The target was the ribosomal protein S18 acetylase RimI-like enzyme from Sinobaca, or possibly one domain of it: MNIRKMTEADIPKVQETAESSWREAYEGLIEKDAQDRFLEYAYSSQMLKMRLKRSVFFVAEEEDVVSGFINVTYPNGDRESVLAALYVRPEYQRMGTGEALFRACFDVLEEADVLTLNVEAENEKGTAFYKKHGFVEVERMEETIGEDTFQSILMKKSFLS

The starting design was a 63-residue minibinder: MTEEEAENILELFIKANAKKFAERSMKLLEKLRKAKTKEEKEKVFEEIDEVADEFIREILSFN

In silico complex, binder last:
């Protein structure tokens, strides 16, 4: 397993991993058409190029496969960052890939006091992972992707002692 | 940022079913198309950068 910064050359493989991971994570939780719309929109080549210029991605690489990826924003003026995405292909889960990706972000987050994320409320694997890494639930919200609504949890990790 | 890149980014946000950002993006696209000086265009580019950062934080952040 090799953890490195993403480049534009990785876009096709990241798109494959995003689709695979999303469908596994949200089967039965978010309708397939809503998944399709979000994946096409958020993980199109143009959107990934824009995201690469304005935030940080790391990829986990296994034998020419992107087994997982993470996206975090740079700390803003209030010293806050957002964990925008963390996904691992189903066949590579339970191998420490998610933890390795998260640890790779620590240098980017050096100037952050707080890291936040949003996770679908019934995504038990995701919420368990975040709680293990020091995130706590702050708020529940109704979210809309396209025409679909679901409940999400805003979670926060503080780097302040 | 080129004018073509700016229009592509704004069109992506307009196609996104995110009412808050679609309205802002339509207004910025109009401003960009009406801008006549380099200074006017650069101000619009700065606003686009701000919208893009907010978009990543608020809309694309879903795990």
């Amino acid at each position: 397993m090799n953890i490195r910064k993403m480049t534009e050359a990785d876009i096709p493989k990241v798109q494959e991993t995003a689709e695979s991971s999303w469908r596994e994570a949200y089967e039965g939780l978010i309708e397939k058409d809503a998944q399709d719309r979000f994946l096409e929109y958020a993980y199109s080549s143009q959107m990934l190029k824009m995201r690469l210029k304005r935030s940080v991605f790391f990829v986990a690489e296994e034998e020419d496969v992107v087994s997982g990826f993470i996206n975090v924003t740079y700390p803003n003026g209030d010293r806050e960052s957002v964990l925008a995405a963390l996904y691992v292909r189903p066949e590579y889960q339970r191998m420490g890939t998610g933890e390795a990706l998260f640890r790779a972000c620590f240098d980017v987050l050096e100037e952050a006091d707080v890291l936040t994320l949003n996770v679908e409320a019934e995504n038990e694997k995701g919420t368990a992972f975040y709680k293990k890494h020091g995130f706590v639930e702050v708020e529940r919200m109704e979210e809309t992707i396209g025409e679909d609504t679901f409940q999400s949890i805003l979670m926060k990790k503080s780097f302040l002692s | 940022m080129t004018e073509e890149e700016a229009e592509n980014i704004l069109e992506l946000f307009i196609k996104a079913n995110a009412k808050k950002f679609a309205e802002r993006s339509m207004k910025l696209l109009e401003k960009l198309r009406k801008a006549k000086t380099k200074e006017e265009k650069e101000k619009v580019f700065e606003e686009i950068d701000e919208v893009a950062d907010e978009f990543i934080r608020e809309i694309l952040s879903f795990n």

The binder's first and third helices lay against a helical patch of the target that included Tyr41, Met47, Met50 and Arg54. Its C-terminal tail reached a second region, between the target's aromatic Trp22, Tyr26 and Phe150 and the strands carrying Leu86 and Asn118. All structures and mutation effects here came from computer prediction, and none was measured.

The first candidate combined I9R, L12M and L60F. Binder Ile9 had rested on target Met50, Leu12 on Gln46 and Met47, and Leu60 on Ala42, Met47 and Arg51. Predicted binding was reduced, and the starting sequence remained the working design. The candidate could not be placed reliably on the target. Added charge or bulk may have disturbed this largely nonpolar patch, but no single mutation could be blamed.

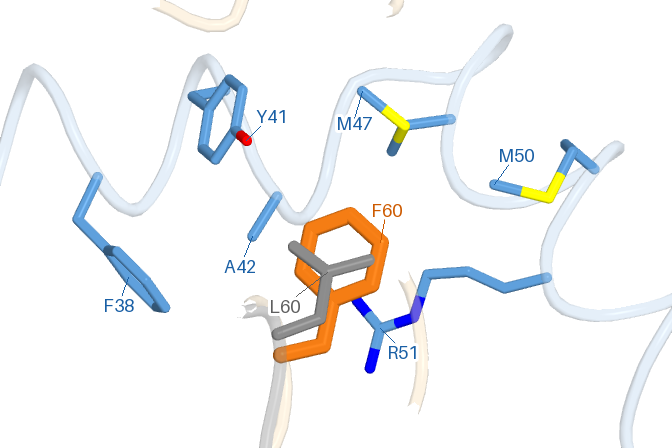
L60F near target Tyr41, Ala42, Met47 and Arg51, with the old side chain in gray, the new one in orange and target residues in blue. Each close-up shows one of several predicted models, with close polar atoms joined by dashes; the description keeps to bonds found in a majority of the models.

S61V altered a tail serine whose backbone hydrogen-bonded to target Asn118. This candidate was predicted to bind more weakly and was dropped. Valine only grazed Asn118, and binder Ile56 lost contact with target Arg54. A larger, nonpolar side chain may have fitted poorly beside the polar asparagine.

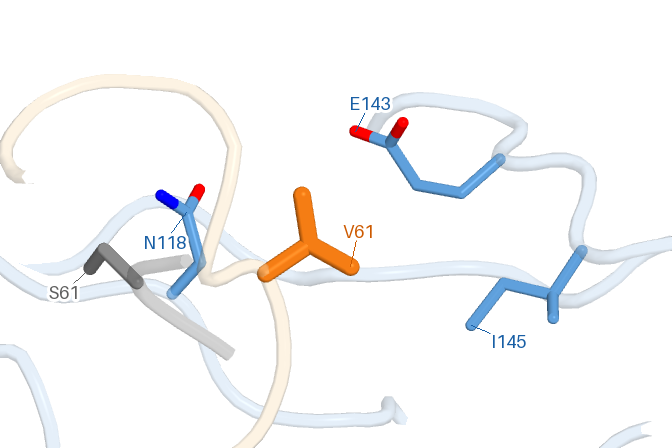
S61V near target Asn118, Glu143 and Ile145, with the old binder laid onto the new pose.

I59K replaced a third-helix isoleucine that had just brushed target Phe38. Predicted binding improved, making this the working design. Lys59 formed a backbone hydrogen bond to target Tyr41, while in the tail Ser61 hydrogen-bonded to target Asn118 and Asn63 met Val119. Binder Ala52 and Ile56 lost contact with target Arg54, so the gain may have reflected a reseating of the helix and tail more than the new charge.

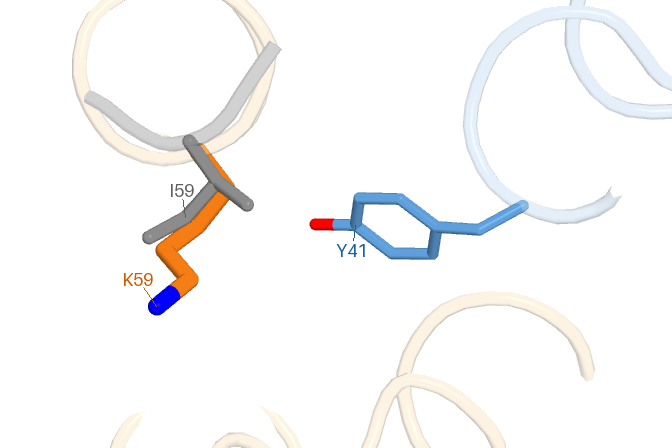
I59K beside target Tyr41.

K15A shortened a first-helix lysine that had no stable contact with the target. Predicted binding was essentially unchanged, and the lysine was kept. Alanine made no lasting contact either, and new hydrogen bonds from binder Ser61 to the backbone of target Leu83 and Asn118 brought no evident benefit.

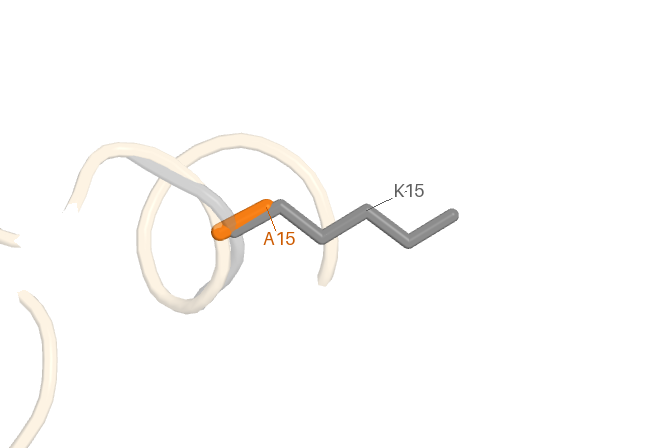
K15A, with no target residue close enough to draw.

S61M changed the tail serine, now hydrogen-bonded to target Asn118. Predicted binding fell sharply, and the mutation was discarded. Methionine lay against target Val82, Leu117 and Asn118, but the hydrogen bond vanished and binder Asn63 left target Val119. As with valine, a small polar residue seemed to suit this spot better than a larger nonpolar one, even one that touched more of the target.

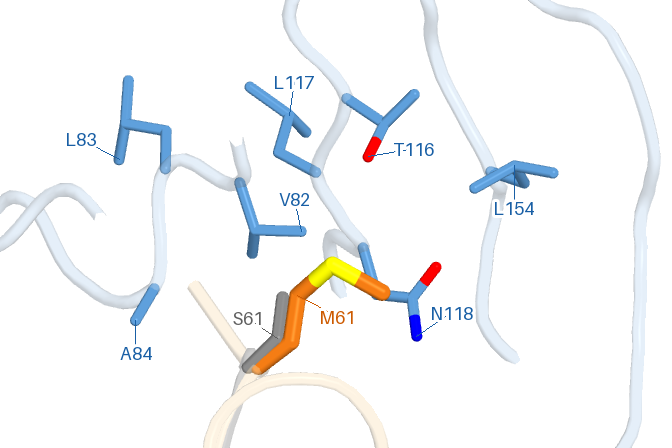
S61M among target Val82, Leu117 and Asn118.

The next candidate paired N8I with K59Y. Asn8 had no steady partner, and Lys59 had its backbone hydrogen bond to target Tyr41. The pair was predicted to bind more tightly, and both mutations entered the working design. Ile8 lightly touched target Gln46. Tyr59 settled against Tyr41, which gained a backbone hydrogen bond from binder Leu12 and lost contact with Leu60. Contact between the aromatic rings was a plausible reason, though neither mutation was tested alone.

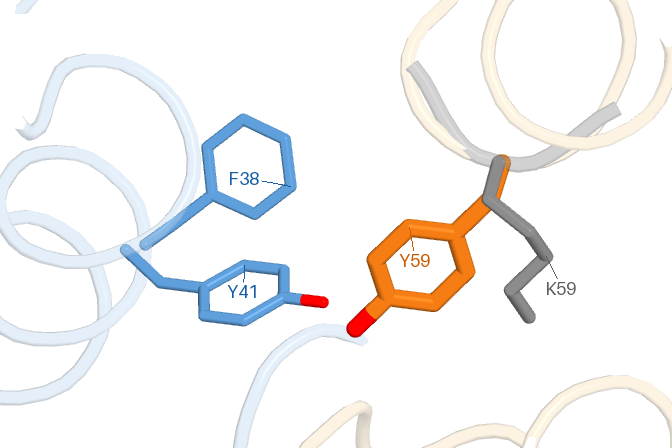
K59Y near target Phe38 and Tyr41.

A16W and R57L came together. Ala16 had sat against target Tyr41, while Arg57 had contacted Thr73, Asn76 and Val82 and hydrogen-bonded to the backbone of Tyr74 and Glu80. Predicted binding was greatly reduced, so neither was kept. No dependable placement emerged. Tryptophan may have crowded Tyr41, and leucine's side chain cannot donate hydrogen bonds as arginine's does.

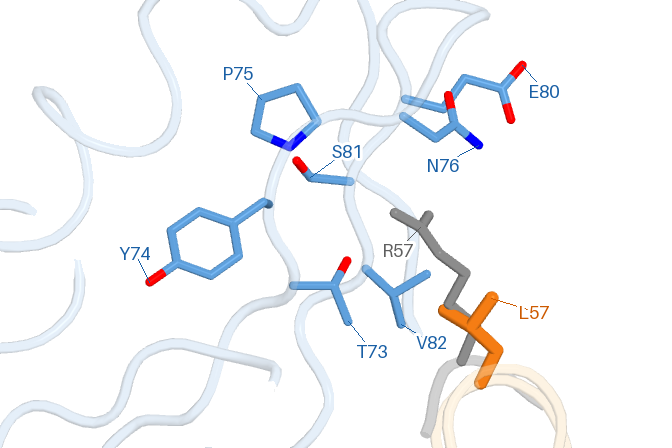
R57L near target Tyr74, Asn76, Glu80 and Val82.

Another candidate carried F13L, A22S and E46D. Only Phe13 had a steady contact, with target Met50. Predicted binding was improved, and all three were carried forward. Leu13 skimmed target Tyr41 and Met50, while Ser22 and Asp46 stayed off the interface. Binder Ala16 gained a backbone hydrogen bond to Tyr41, and Asp49 and Ala52 made new contacts with target Arg54, though Leu60 and Ser61 each gave up some packing. The smaller leucine may have let the helices settle differently, but its share was not isolated.

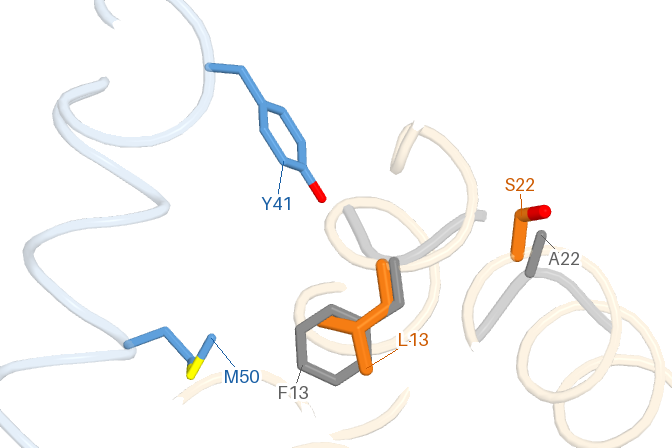
F13L and A22S, with target Tyr41 and Met50.

E5D shortened the glutamate that formed a salt bridge with target Lys53. Predicted binding stayed about level, and Glu5 was retained. Aspartate made no steady contact, suggesting that the bridge contributed little, as is common for ion pairs exposed to water.

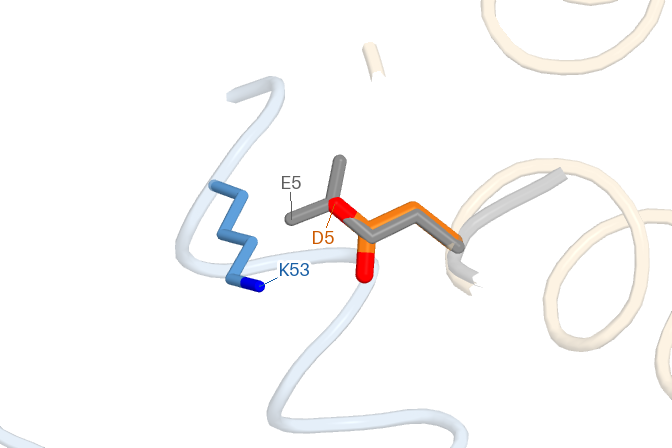
E5D near target Lys53.

I8Y, R57K and F62L were then combined. Ile8 had grazed target Gln46, and Arg57 had held the target backbone at Tyr74 and Glu80. Phe62 had nestled among target Trp22, Tyr26, Ile30, Glu120, Ile145 and Phe150, its backbone hydrogen-bonded to Ala84 and Tyr87. The candidate was predicted to bind far more weakly and was set aside. Tyr8 gained a hydrogen bond to Gln46, but Lys57 kept only Val82, so positive charge alone did not reproduce arginine's bonds. Leu62 preserved the backbone bonds yet lost Trp22, Ile30 and Ile145. Either loss could have outweighed the gain.

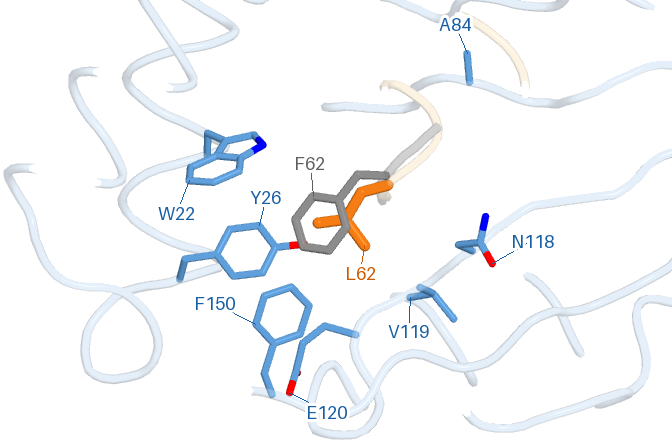
F62L among target Trp22, Tyr26, Val119 and Phe150.

F55I and F62V replaced two phenylalanines, the first lying on target Tyr41, Met47 and Met50, the second in the pocket around Trp22. Predicted binding dropped steeply, and both phenylalanines stayed. Ile55 scarcely reached Tyr41, Val62 packed against only Tyr26 and Phe150, and binder Leu12 lost its target contacts. The smaller side chains probably left both hydrophobic surfaces poorly covered.

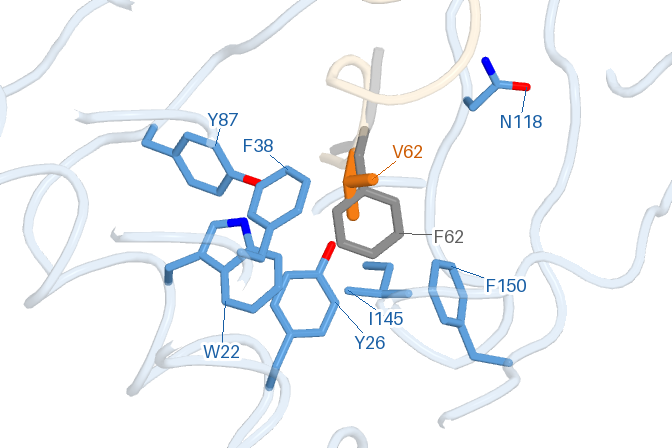
F62V near target Trp22, Tyr26 and Phe150.

A18S changed a loop alanine with no steady target contact. This candidate was predicted to bind more tightly and became the working design. Ser18 also stayed clear of the target, and a salt bridge between binder Asp53 and target Arg54 disappeared. The contacts did not explain the gain.

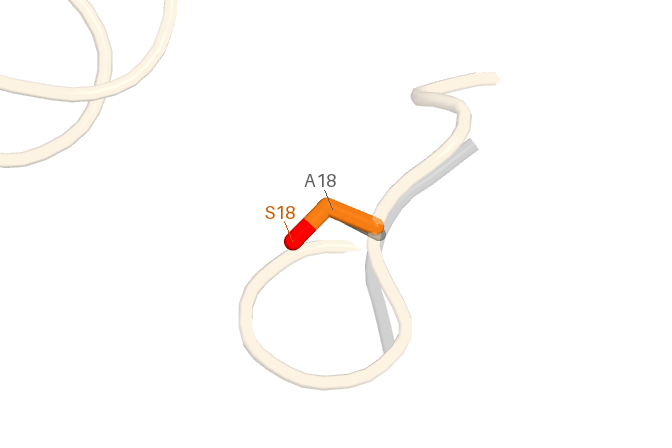
A18S, with no target residue near enough to show.

R57T, S61M and F62M altered the arginine bonded to target Tyr74 and Glu80, the serine bonded to Asn118 and the phenylalanine in the pocket. Predicted binding was much reduced, and none was adopted. Thr57 touched only Val82, Met61 again traded its hydrogen bond for packing, and Met62 reached Phe38 but lost Tyr26, Ile30 and Glu120. Binder Asn63 also left target Val119 and Glu120. S61M had been costly alone, so it might have accounted for much of the decline.

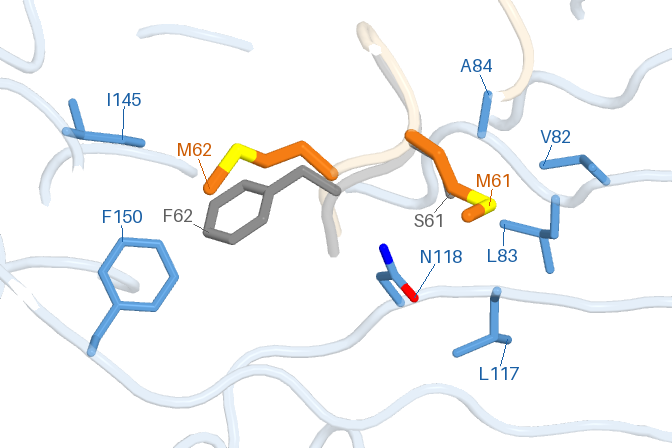
F62M and S61M near target Val82, Asn118, Ile145 and Phe150.

The following candidate carried I8L, K15R and R57L. Ile8 had brushed target Gln46, Lys15 by now rested on Tyr41, and Arg57 had gripped the backbone of Tyr74 and Glu80. It was predicted to bind much more weakly and was rejected. Leu8 behaved like isoleucine, Arg15 made only glancing contact with Tyr41, and Leu57 kept just Val82. Binder Ser61 also lost its bond to target Asn118. The missing arginine hydrogen bonds were again a likely cause.

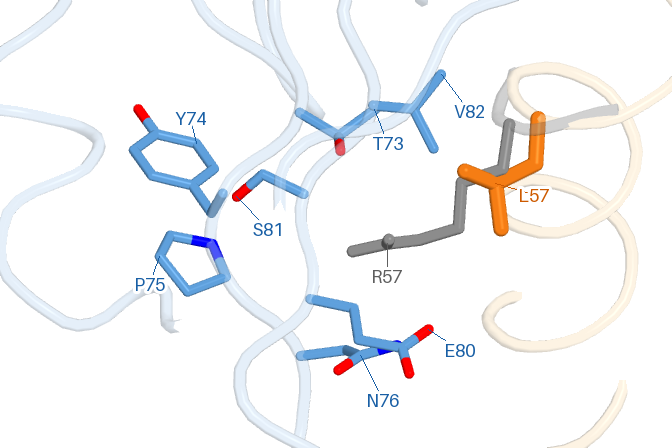
R57L beside target Thr73, Tyr74, Glu80 and Val82.

E5H, K15L and F62L changed the residues contacting target Lys53, Tyr41 and the aromatic pocket, respectively. A large reduction in predicted binding left the working design as it was. His5 and Leu15 hardly met their partners, and Leu62 lost Ile30, Glu120 and Ile145. Since the Lys53 bridge had seemed dispensable, and Lys15 had too before it met Tyr41, an underfilled pocket was the likeliest explanation.

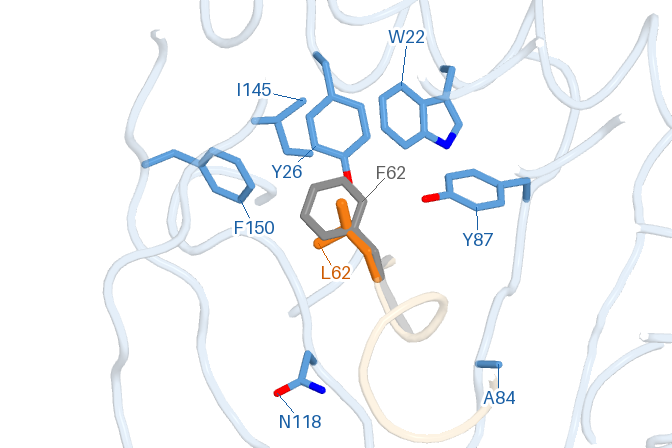
F62L near target Trp22, Tyr26, Ile145 and Phe150.

K15G and F62P replaced the lysine on target Tyr41 and the pocket phenylalanine. Predicted binding was severely reduced, and both were discarded. Gly15 made little contact. Pro62 lost all the pocket packing and the bond to target Ala84, which proline's lack of a backbone NH could explain, though it formed backbone bonds to Tyr26 and Tyr87. Neighbouring Ser61 and Asn63 lost contacts too, suggesting a dislodged tail.

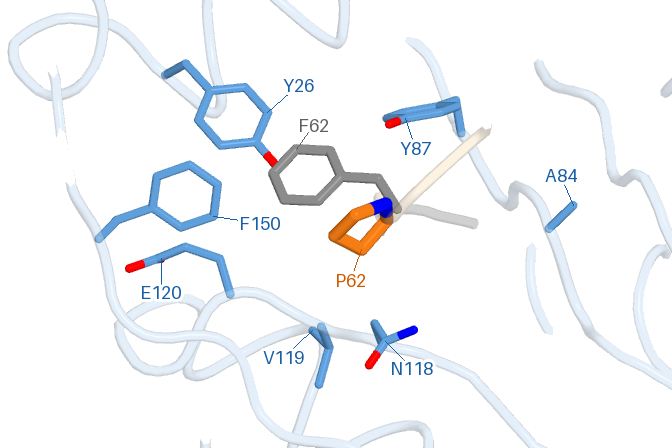
F62P near target Tyr26, Ala84, Tyr87 and Phe150.

L12V, D49E and A52V were tried together. Leu12 had touched target Gln46 and Met47 and made a backbone hydrogen bond to Tyr41, Asp49 had formed a salt bridge with Arg54, and Ala52 had lain against Arg54. The candidate was predicted to bind far more weakly and was not kept. Val12 touched only Tyr41, Glu49 bridged both Lys53 and Arg54, and Val52 moved to Met50. Binder Ala16 lost its hydrogen bond to Tyr41 and Phe55 left that residue, suggesting a shift of the helices that the added salt bridge could not offset.

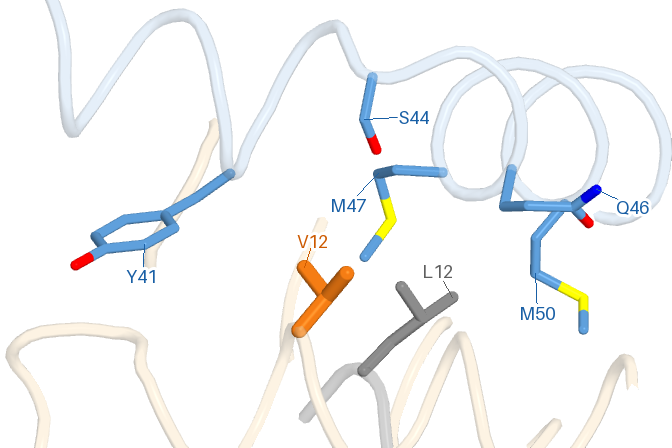
L12V near target Tyr41, Gln46 and Met47.

The best design overall was the A18S candidate, which differed from the start by N8I, F13L, A18S, A22S, E46D and I59Y. It was predicted to bind far more tightly than the starting design, with a confidently modelled interface: MTEEEAEIILELLIKANSKKFSERSMKLLEKLRKAKTKEEKEKVFDEIDEVADEFIREYLSFN

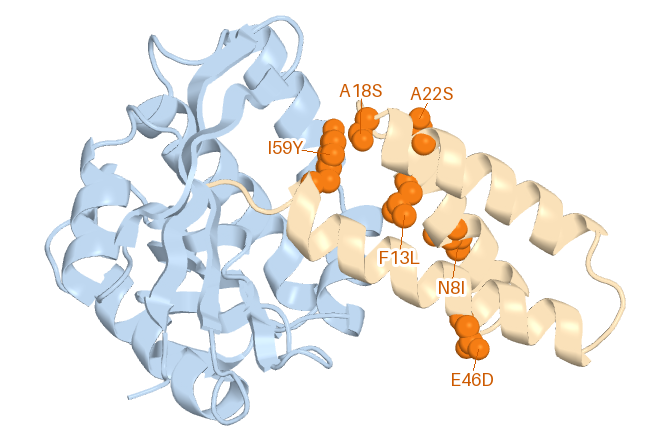
The final complex, with the target in pale blue, the binder in pale orange and side chains that differ from the start as orange spheres.

Against this target, the predictions favored a firmly seated tail: a large aromatic ring at binder position 62 for the Trp22, Tyr26 and Phe150 pocket, and a small polar serine at 61 beside Asn118. Asn63 hydrogen-bonded extensively to the target's strands, though it was never varied. Arginine was preferred at 57, where it could bond to the backbone of Tyr74 and Glu80. On the helical patch, the favored arrangement surrounded target Tyr41 with Leu12, Lys15, a small Ala16 and aromatic Phe55 and Tyr59, with nonpolar Ile56 and Leu60 nearby and an acidic residue at 49 facing Arg54.

The predictions argued against larger nonpolar residues at 61, smaller or nonaromatic ones at 62, and replacing Arg57, although positions 57 and 62 were only ever changed alongside others. The salt bridge to target Lys53 appeared to matter little, and extra contacts elsewhere did not rescue predicted binding once the tail or the cluster around Tyr41 was disturbed.